# Nanobody swaps against a BrnT family toxin

The target is a bacterial BrnT family toxin.

Target sequence: MYIILMGKTIISKDNRFEWDEEKNIANIEKHGIAFEEILEVFDDPAFLTGYDFEHSAKEDRYYGIGNLNGILIVLVFFTEKKNRIRLISARQAEKELREEYYDYFKKINS

Starting nanobody, numbered sequentially along the chain: QVQLQESGGGLVQAGGSLRLSCAASGSDNSIVYAGWYRQAPGKQREFVAISFAELINYAGSVKGRFTISRDNAKNTVYLQMNSLEPEDTAVYYCNVYDEDGGYWGQGTQVTVSA

Co-folded model of the target and the binder:
Amino acid sequence: MYIILMGKTIISKDNRFEWDEEKNIANIEKHGIAFEEILEVFDDPAFLTGYDFEHSAKEDRYYGIGNLNGILIVLVFFTEKKNRIRLISARQAEKELREEYYDYFKKINS
Amino acid sequence: QVQLQESGGGLVQAGGSLRLSCAASGSDNSIVYAGWYRQAPGKQREFVAISFAELINYAGSVKGRFTISRDNAKNTVYLQMNSLEPEDTAVYYCNVYDEDGGYWGQGTQVTVSA
């Protein structure tokens, strides 16, 4: 007999972020990234967000790209809750997007 | 599995216009990144245009002549190409990202005759 653990919400220490633990585990398996490792990407002064108007009818859904401390360019998907950002998925941006984002990043930091 | 269907290429005289389309199917995810690249014979693939959120950028050689746009309801990306020049002759590729990954089209030939 086994127990399926479902629906656990993790809240970050600074109370700014939350996520479903099962989605975090899936994200590690699929992309090699744990949500707790990329929270600082949201502090990137060049962080770019887009709004998913087509899929935001019920809940605001966003995507964003940022530089994680010079180590990784992260593409992240999230929704807004009243007091927190809820993470859905995160991955390294692929080469083409990384190159264009890095050029943008250089421009605003120059 | 996401599939990209590119169309709108062909032969056009210099000064003419073409509109390329790249329709994504096989995914319920929204397109979050759209790009157009091109490759002329014997050259490396080069950047043409990008759209990601409010970031819209063009290669210097096409700025003012080409316009990238999207119809998110149709999951389709466009490249409007005006004032075409023989130097624009290339295979044009669309590149799109969604939540799950990045994808490339098979390419569409654009030939601009003098």

All structures and binding outcomes here are a computer model's predictions, not measurements.

## Gly102 to Ser

The binder's Gly102, in CDR3, makes a backbone hydrogen bond to Glu94 in a target loop. What happens when it becomes Ser?

Result: The swap is predicted to improve binding, and this mutant becomes the running best. Ser102 also hydrogen-bonds to Glu94. Its hydroxyl suits a carboxylate partner, and Ser may make the loop less floppy than Gly does.

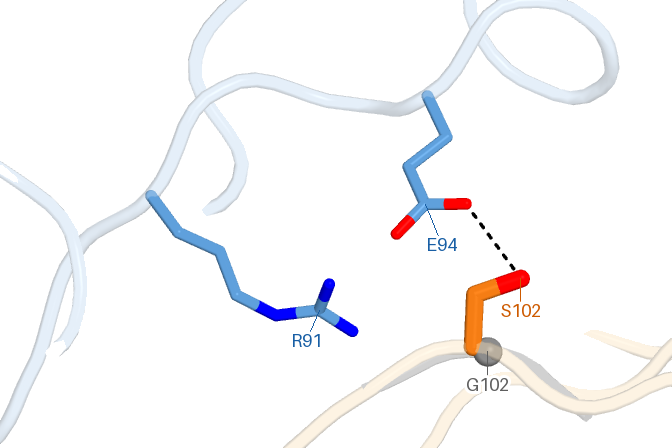
Gly102 to Ser beside the target's Arg91 and Glu94, with the old residue in gray, the new side chain in orange and target residues in blue. The close-ups each come from a single predicted structure, whose polar contacts are dashed; the text goes by what most predictions agree on, which may be fewer bonds.

## Ser30 to Leu

In CDR1, Ser30 hydrogen-bonds to the target's Asp52 and His55 and rests against its Glu54. How does a hydrophobic Leu fare along this polar loop?

Result: Predicted binding is essentially unchanged, so Ser30 stays. Leu gives up the hydrogen bonds and lies against the target's Asp52 and Tyr63. Either the new packing offsets the loss, or this position contributes little.

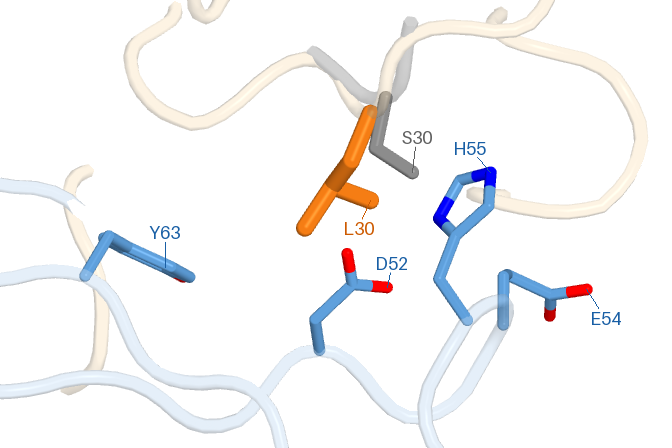
Ser30 to Leu, with the target's Asp52, Glu54, His55 and Tyr63.

## Tyr97 to Ile

Tyr97 in CDR3 lies against the target's Glu94 and Leu97 and hydrogen-bonds to the backbone of both. What if the smaller, nonpolar Ile replaces it?

Result: Computed binding goes up, and Ile97 is carried forward. It touches the same two residues without the hydrogen bonds. The binder's Tyr33 gains contact with the target's Glu96, while Phe47 leaves Glu100, and Gly101 and Ser102 lose their hydrogen bonds to Arg91 and Glu94. Those losses make the gain hard to explain from contacts, though a compact aliphatic group may fit better beside the target's Leu97.

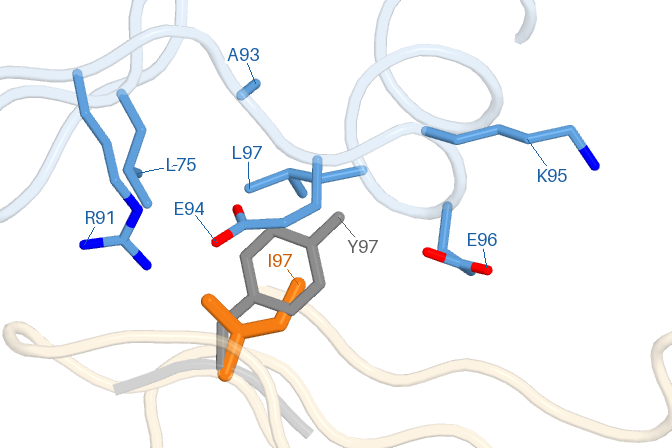
Tyr97 to Ile, with target residues including Arg91, Glu94, Glu96 and Leu97.

## Asp98 to Asn

Asp98, also in CDR3, meets the target only through a backbone hydrogen bond to Arg91. Does it matter if Asn keeps the shape but drops the charge?

Result: The mutant is more likely to bind, by the model, and becomes the running best. The backbone bond remains, although the binder's Ser30 loses its hydrogen bond to His55 and Asp100 its salt bridge to Lys30. No new contact accounts for the gain. Shedding a negative charge may help, since CDR3 is acidic and so is much of the target surface.

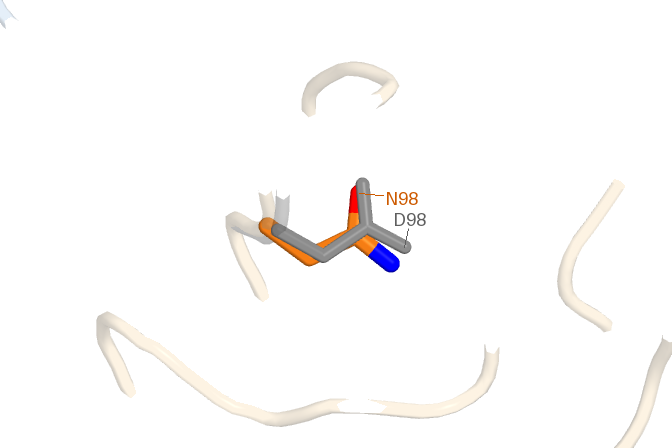
Asp98 to Asn, with no target residue near enough to be drawn.

## Ser30 to Gly

In the running best, Ser30 simply leans on the target's Glu54. What does removing its side chain do?

Result: The model finds about the same likelihood of binding, and Ser30 is retained. Gly only grazes the target's Asp52, Glu54 and His55, while the binder's neighbouring Asn29 now touches His55 and hydrogen-bonds to it. With Ser, Leu and Gly all faring alike, position 30 seems undemanding.

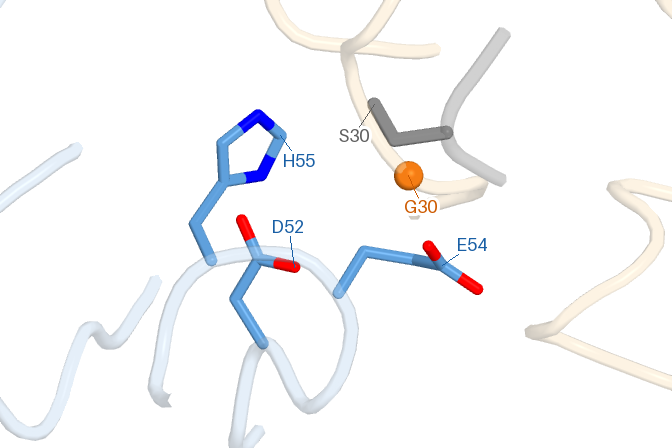
Ser30 to Gly near the target's Asp52, Glu54 and His55.

## Tyr33 to Ala

The ring of Tyr33 in CDR1 rests on Glu96 and Leu97 of a target helix. What follows from trimming it to Ala?

Result: Predicted binding holds roughly steady, and the running best keeps Tyr33. Ala still touches Leu97. The binder's Phe47, Ile50 and Phe52 gain contacts with the target's Glu100, Leu97 and Leu75 respectively, while Asn57 loses a hydrogen bond to Lys107. Nearby hydrophobic side chains appear able to make up for the ring.

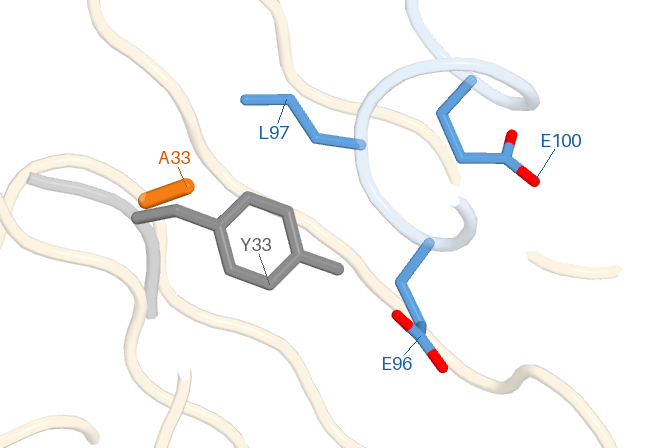
Tyr33 to Ala, facing the target's Glu96, Leu97 and Glu100.

## Val32 to Phe

Val32 in CDR1 sits against Tyr63 and Phe77, two aromatic residues on the target's strands. How does an aromatic side chain of its own compare?

Result: Computed binding goes down sharply, so Val32 stays. Phe keeps both partners, reaches the target's Asp52 and makes a backbone hydrogen bond to Tyr63. The binder's Phe47 gains contact with Glu100, and Tyr33 loses Glu96. The contacts do not explain so large a drop, but the ring may be too bulky for a space that suits Val.

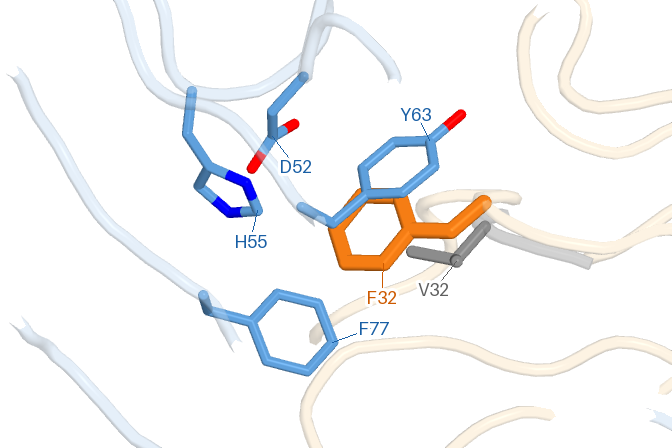
Val32 to Phe, with the target's Asp52, His55, Tyr63 and Phe77.

## Glu99 to Asp

Glu99 in CDR3 forms a salt bridge with the target's Arg61, touches Phe77, and hydrogen-bonds to Ser89 and, through the backbone, to Arg91. It also lies near the like-charged Asp52. What is the effect of shortening it to Asp?

Result: This mutant is predicted to bind far worse and is set aside. Asp keeps all four favorable contacts and is no longer close to Asp52. The binder's Asp100 regains its salt bridge to Lys30, while Tyr33 loses Glu96. Little here accounts for the drop. Possibly the shorter side chain reaches its partners only by straining the loop.

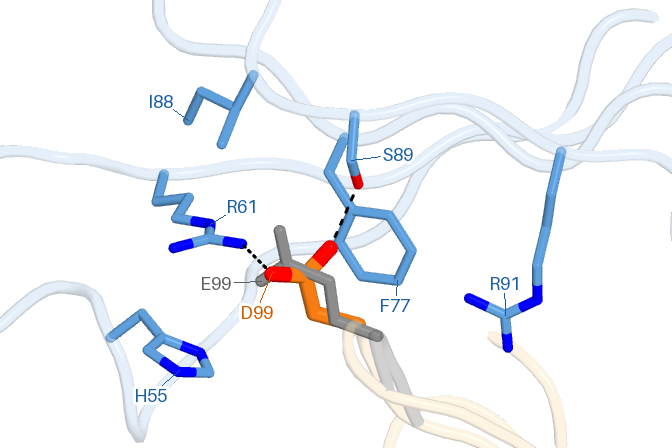
Glu99 to Asp among target residues including Arg61, Phe77, Ser89 and Arg91.

## Leu55 to Ser

Leu55 in CDR2 makes hydrophobic contact with the target's Leu48 and Tyr104. What happens with a small, polar Ser there?

Result: The swap has no clear effect on predicted binding, and Leu55 remains. Ser finds no lasting partner on the target. The binder's Asn57 loses its hydrogen bond to Lys107, and Tyr33 picks up Glu100. The Leu55 contact looks dispensable, perhaps because it lies at the rim of the interface.

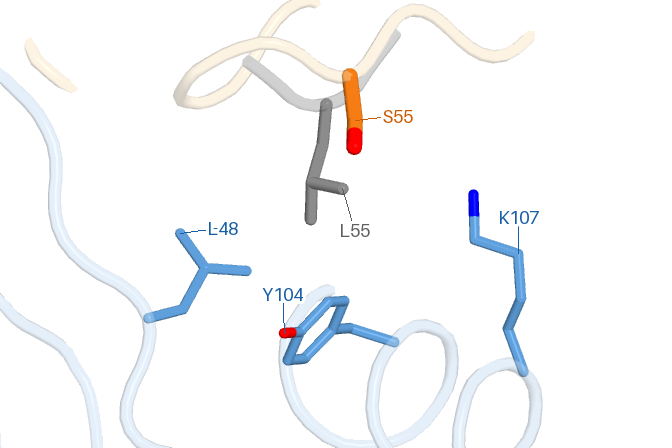
Leu55 to Ser beside the target's Leu48, Tyr104 and Lys107.

## Tyr33 to Glu

Tyr33 still covers the target's Glu96 and Leu97. How does the design respond to an acidic Glu in its place?

Result: Predicted binding is greatly reduced, and Tyr33 is kept. The model cannot place this mutant on the target with confidence, so its contacts are unknown. Because Ala is tolerated, losing the ring is unlikely to be the cause. More probably, a carboxylate is repelled by the target's Glu96 and Glu100 and is a poor match for Leu97.

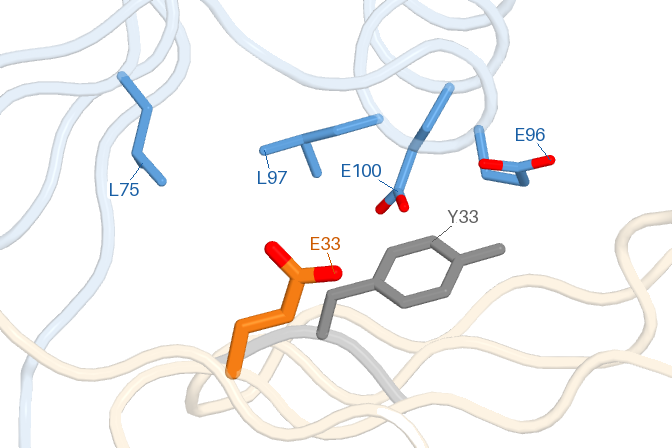
Tyr33 to Glu, with the target's Leu75, Glu96, Leu97 and Glu100.

## Asn98 to Phe

Asn98 has just its backbone hydrogen bond to the target's Arg91. What if it becomes a large, hydrophobic Phe?

Result: The mutant is much less likely to bind, by the model, so Asn98 stays. No reliable binding arrangement emerges to show why. Phe is uncharged like Asn, so neutrality alone is not enough. A small polar side chain may help shape CDR3 in a way that a bulky ring cannot.

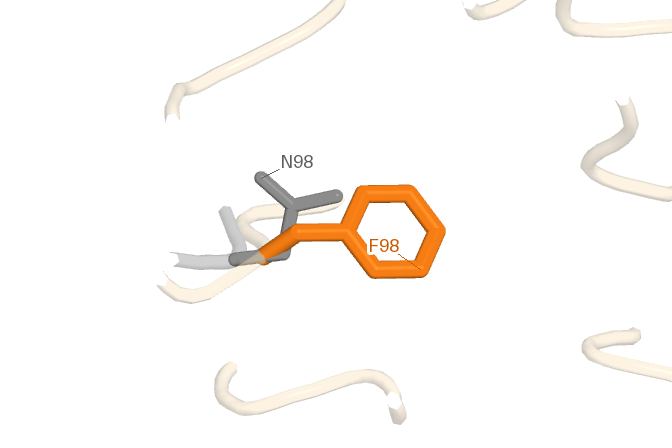
Asn98 to Phe, laid onto the earlier design's pose, with no target residue near enough to be drawn.

## Phe52 to Trp

Phe52 in CDR2 nestles among the target's Leu48, Tyr63, Ile65 and Leu97, a hydrophobic patch spanning strands and helix. How does the larger Trp do?

Result: Computed binding stays about level, and Phe52 is retained. Trp keeps Leu48, Ile65 and Leu97, leaves Tyr63, and extends to Glu100, Tyr101 and Tyr104, hydrogen-bonding to Glu100. The binder's Ser30 gains contact with Asp52, but Tyr37 loses Glu96 and Ile97 loses Leu97. The patch seems to accept a bigger ring, with gains and losses cancelling.

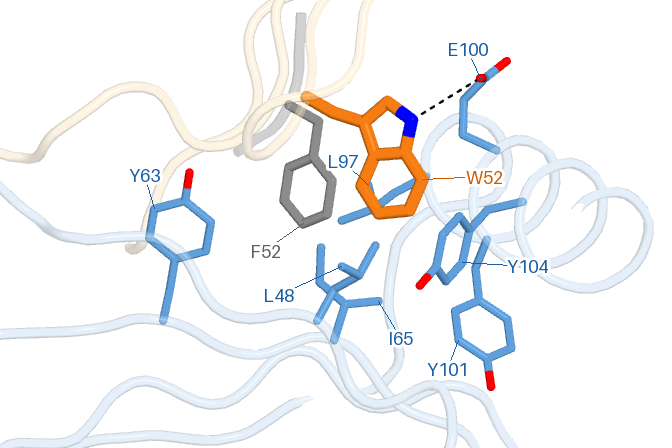
Phe52 to Trp among target residues including Leu48, Ile65, Leu97, Glu100 and Tyr104.

## Ser102 to Gly

Ser102 now rests against the target's Glu94 without a hydrogen bond. What does restoring the original Gly do?

Result: The swap is predicted to impair binding severely, so Ser102 stays. Gly recovers the backbone hydrogen bond to Glu94, while the binder's Asn57 loses its bond to Lys107. Ser thus beats Gly in two backgrounds, here without a hydrogen bond to Glu94. That points to its packing or a steadier loop as the likelier benefit.

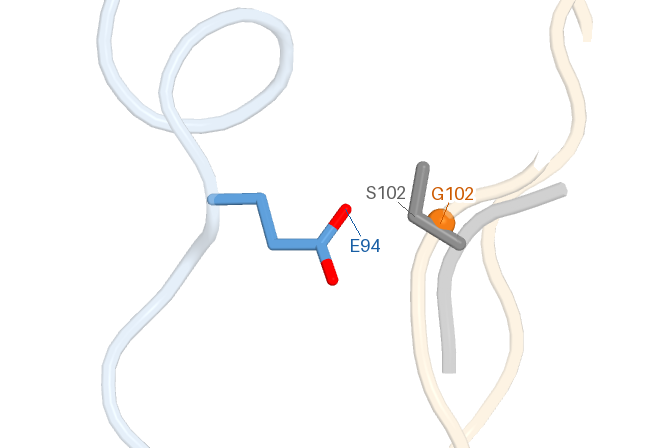
Ser102 to Gly next to the target's Glu94.

## Ile50 to Met

Ile50 in CDR2 touches Glu100 on the target's helix. What comes of an unbranched, more flexible Met?

Result: This mutant is predicted to bind better and takes over as the running best. Met keeps the contact with Glu100, the binder's Tyr33 and Phe47 now join it there, and Phe52 reaches the target's Leu75. A pliable side chain may let these neighbours settle more closely against the target.

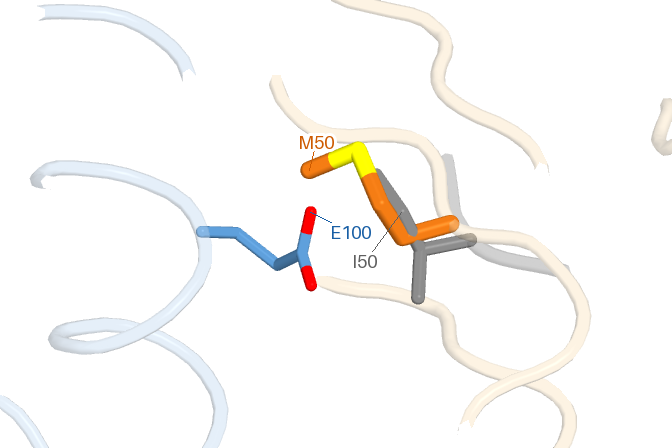
Ile50 to Met against the target's Glu100.

## Tyr33 to Glu, alongside Met50

With Met50 in place, Tyr33 touches the target's Glu96, Leu97 and Glu100. How does Glu fare in this setting?

Result: Computed binding again goes down steeply, and Tyr33 remains. As before, the model gives no trustworthy placement for the mutant. The repeat supports the inference that this acidic stretch of helix disfavors a negative charge facing it.

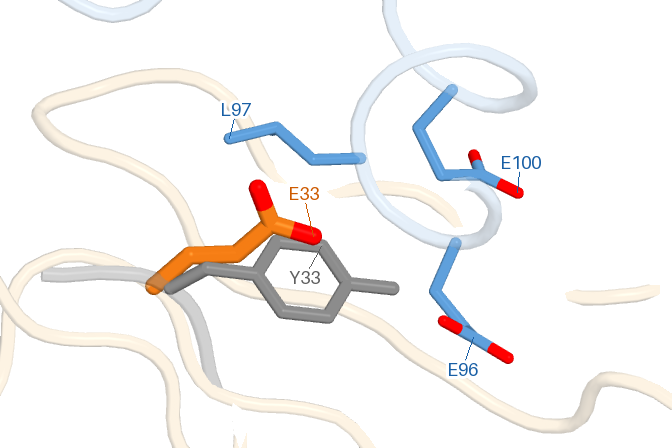
Tyr33 to Glu, laid onto the earlier design's pose, with the target's Glu96, Leu97 and Glu100.

## Phe52 to Ile

Phe52 now contacts the target's Leu48, Tyr63, Ile65, Leu75 and Leu97. What happens with Ile, which is hydrophobic but has no ring?

Result: Predicted binding is reduced, and Phe52 is kept. Ile holds only Tyr63 and Leu97, though the binder's Ala53 gains contact with Tyr63. Since Trp is tolerated, the patch probably needs a side chain large enough to span it.

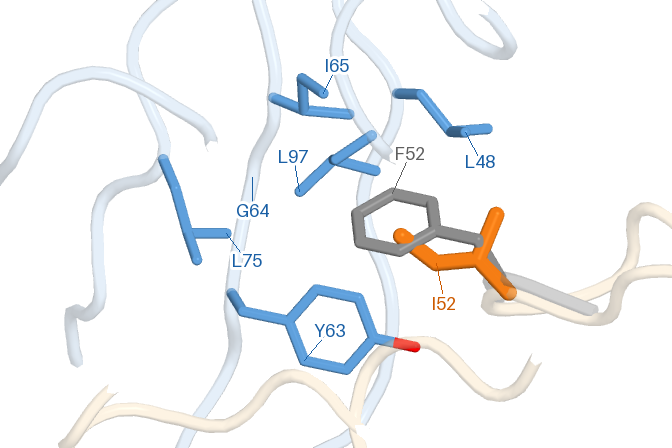
Phe52 to Ile, with target residues including Leu48, Tyr63, Ile65, Leu75 and Leu97.

## The final design

The best design overall carries Ile50 to Met, Tyr97 to Ile, Asp98 to Asn and Gly102 to Ser. It is predicted to bind far better than the starting nanobody, and the model is confident in its interface.

Final sequence: QVQLQESGGGLVQAGGSLRLSCAASGSDNSIVYAGWYRQAPGKQREFVAMSFAELINYAGSVKGRFTISRDNAKNTVYLQMNSLEPEDTAVYYCNVINEDGSYWGQGTQVTVSA

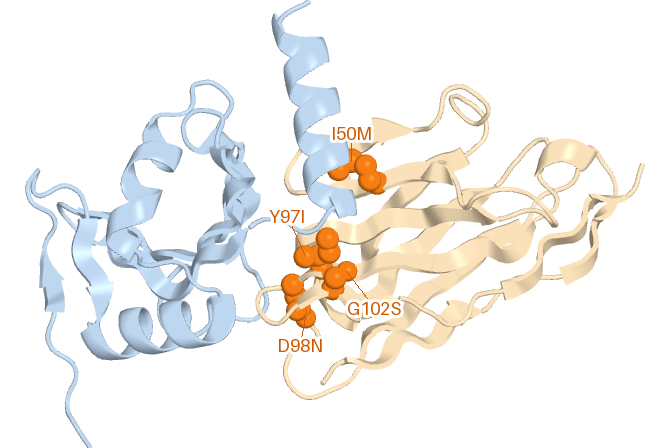
The whole final complex, with the target in pale blue, the binder in pale orange and the side chains that differ from the start as orange spheres.

## What does this target want from a binder?

The predictions favor a binder that covers the hydrophobic patch between the target's strands and helix. That means a large aromatic at binder position 52, over the target's Leu48, Tyr63, Ile65, Leu75 and Leu97, and a compact Val at 32, against Tyr63 and Phe77. Along the helix, they favor Met at 50 facing Glu100, Ile at 97 beside Leu97, and an uncharged residue at 33.

In CDR3, the model prefers the full length of Glu at 99, near the target's Phe77, Ser89 and Arg91, a small neutral Asn at 98, and Ser at 102 beside Glu94. Binder positions 30 and 55 tolerate the swaps tried.

The predictions argue against an acid at 33, a bulky ring at 32 or 98, a smaller side chain at 52 or 99, and Gly at 102. Fit and charge appear to matter more than extra contacts, since some swaps that lose hydrogen bonds improve predicted binding and others that add contacts do not.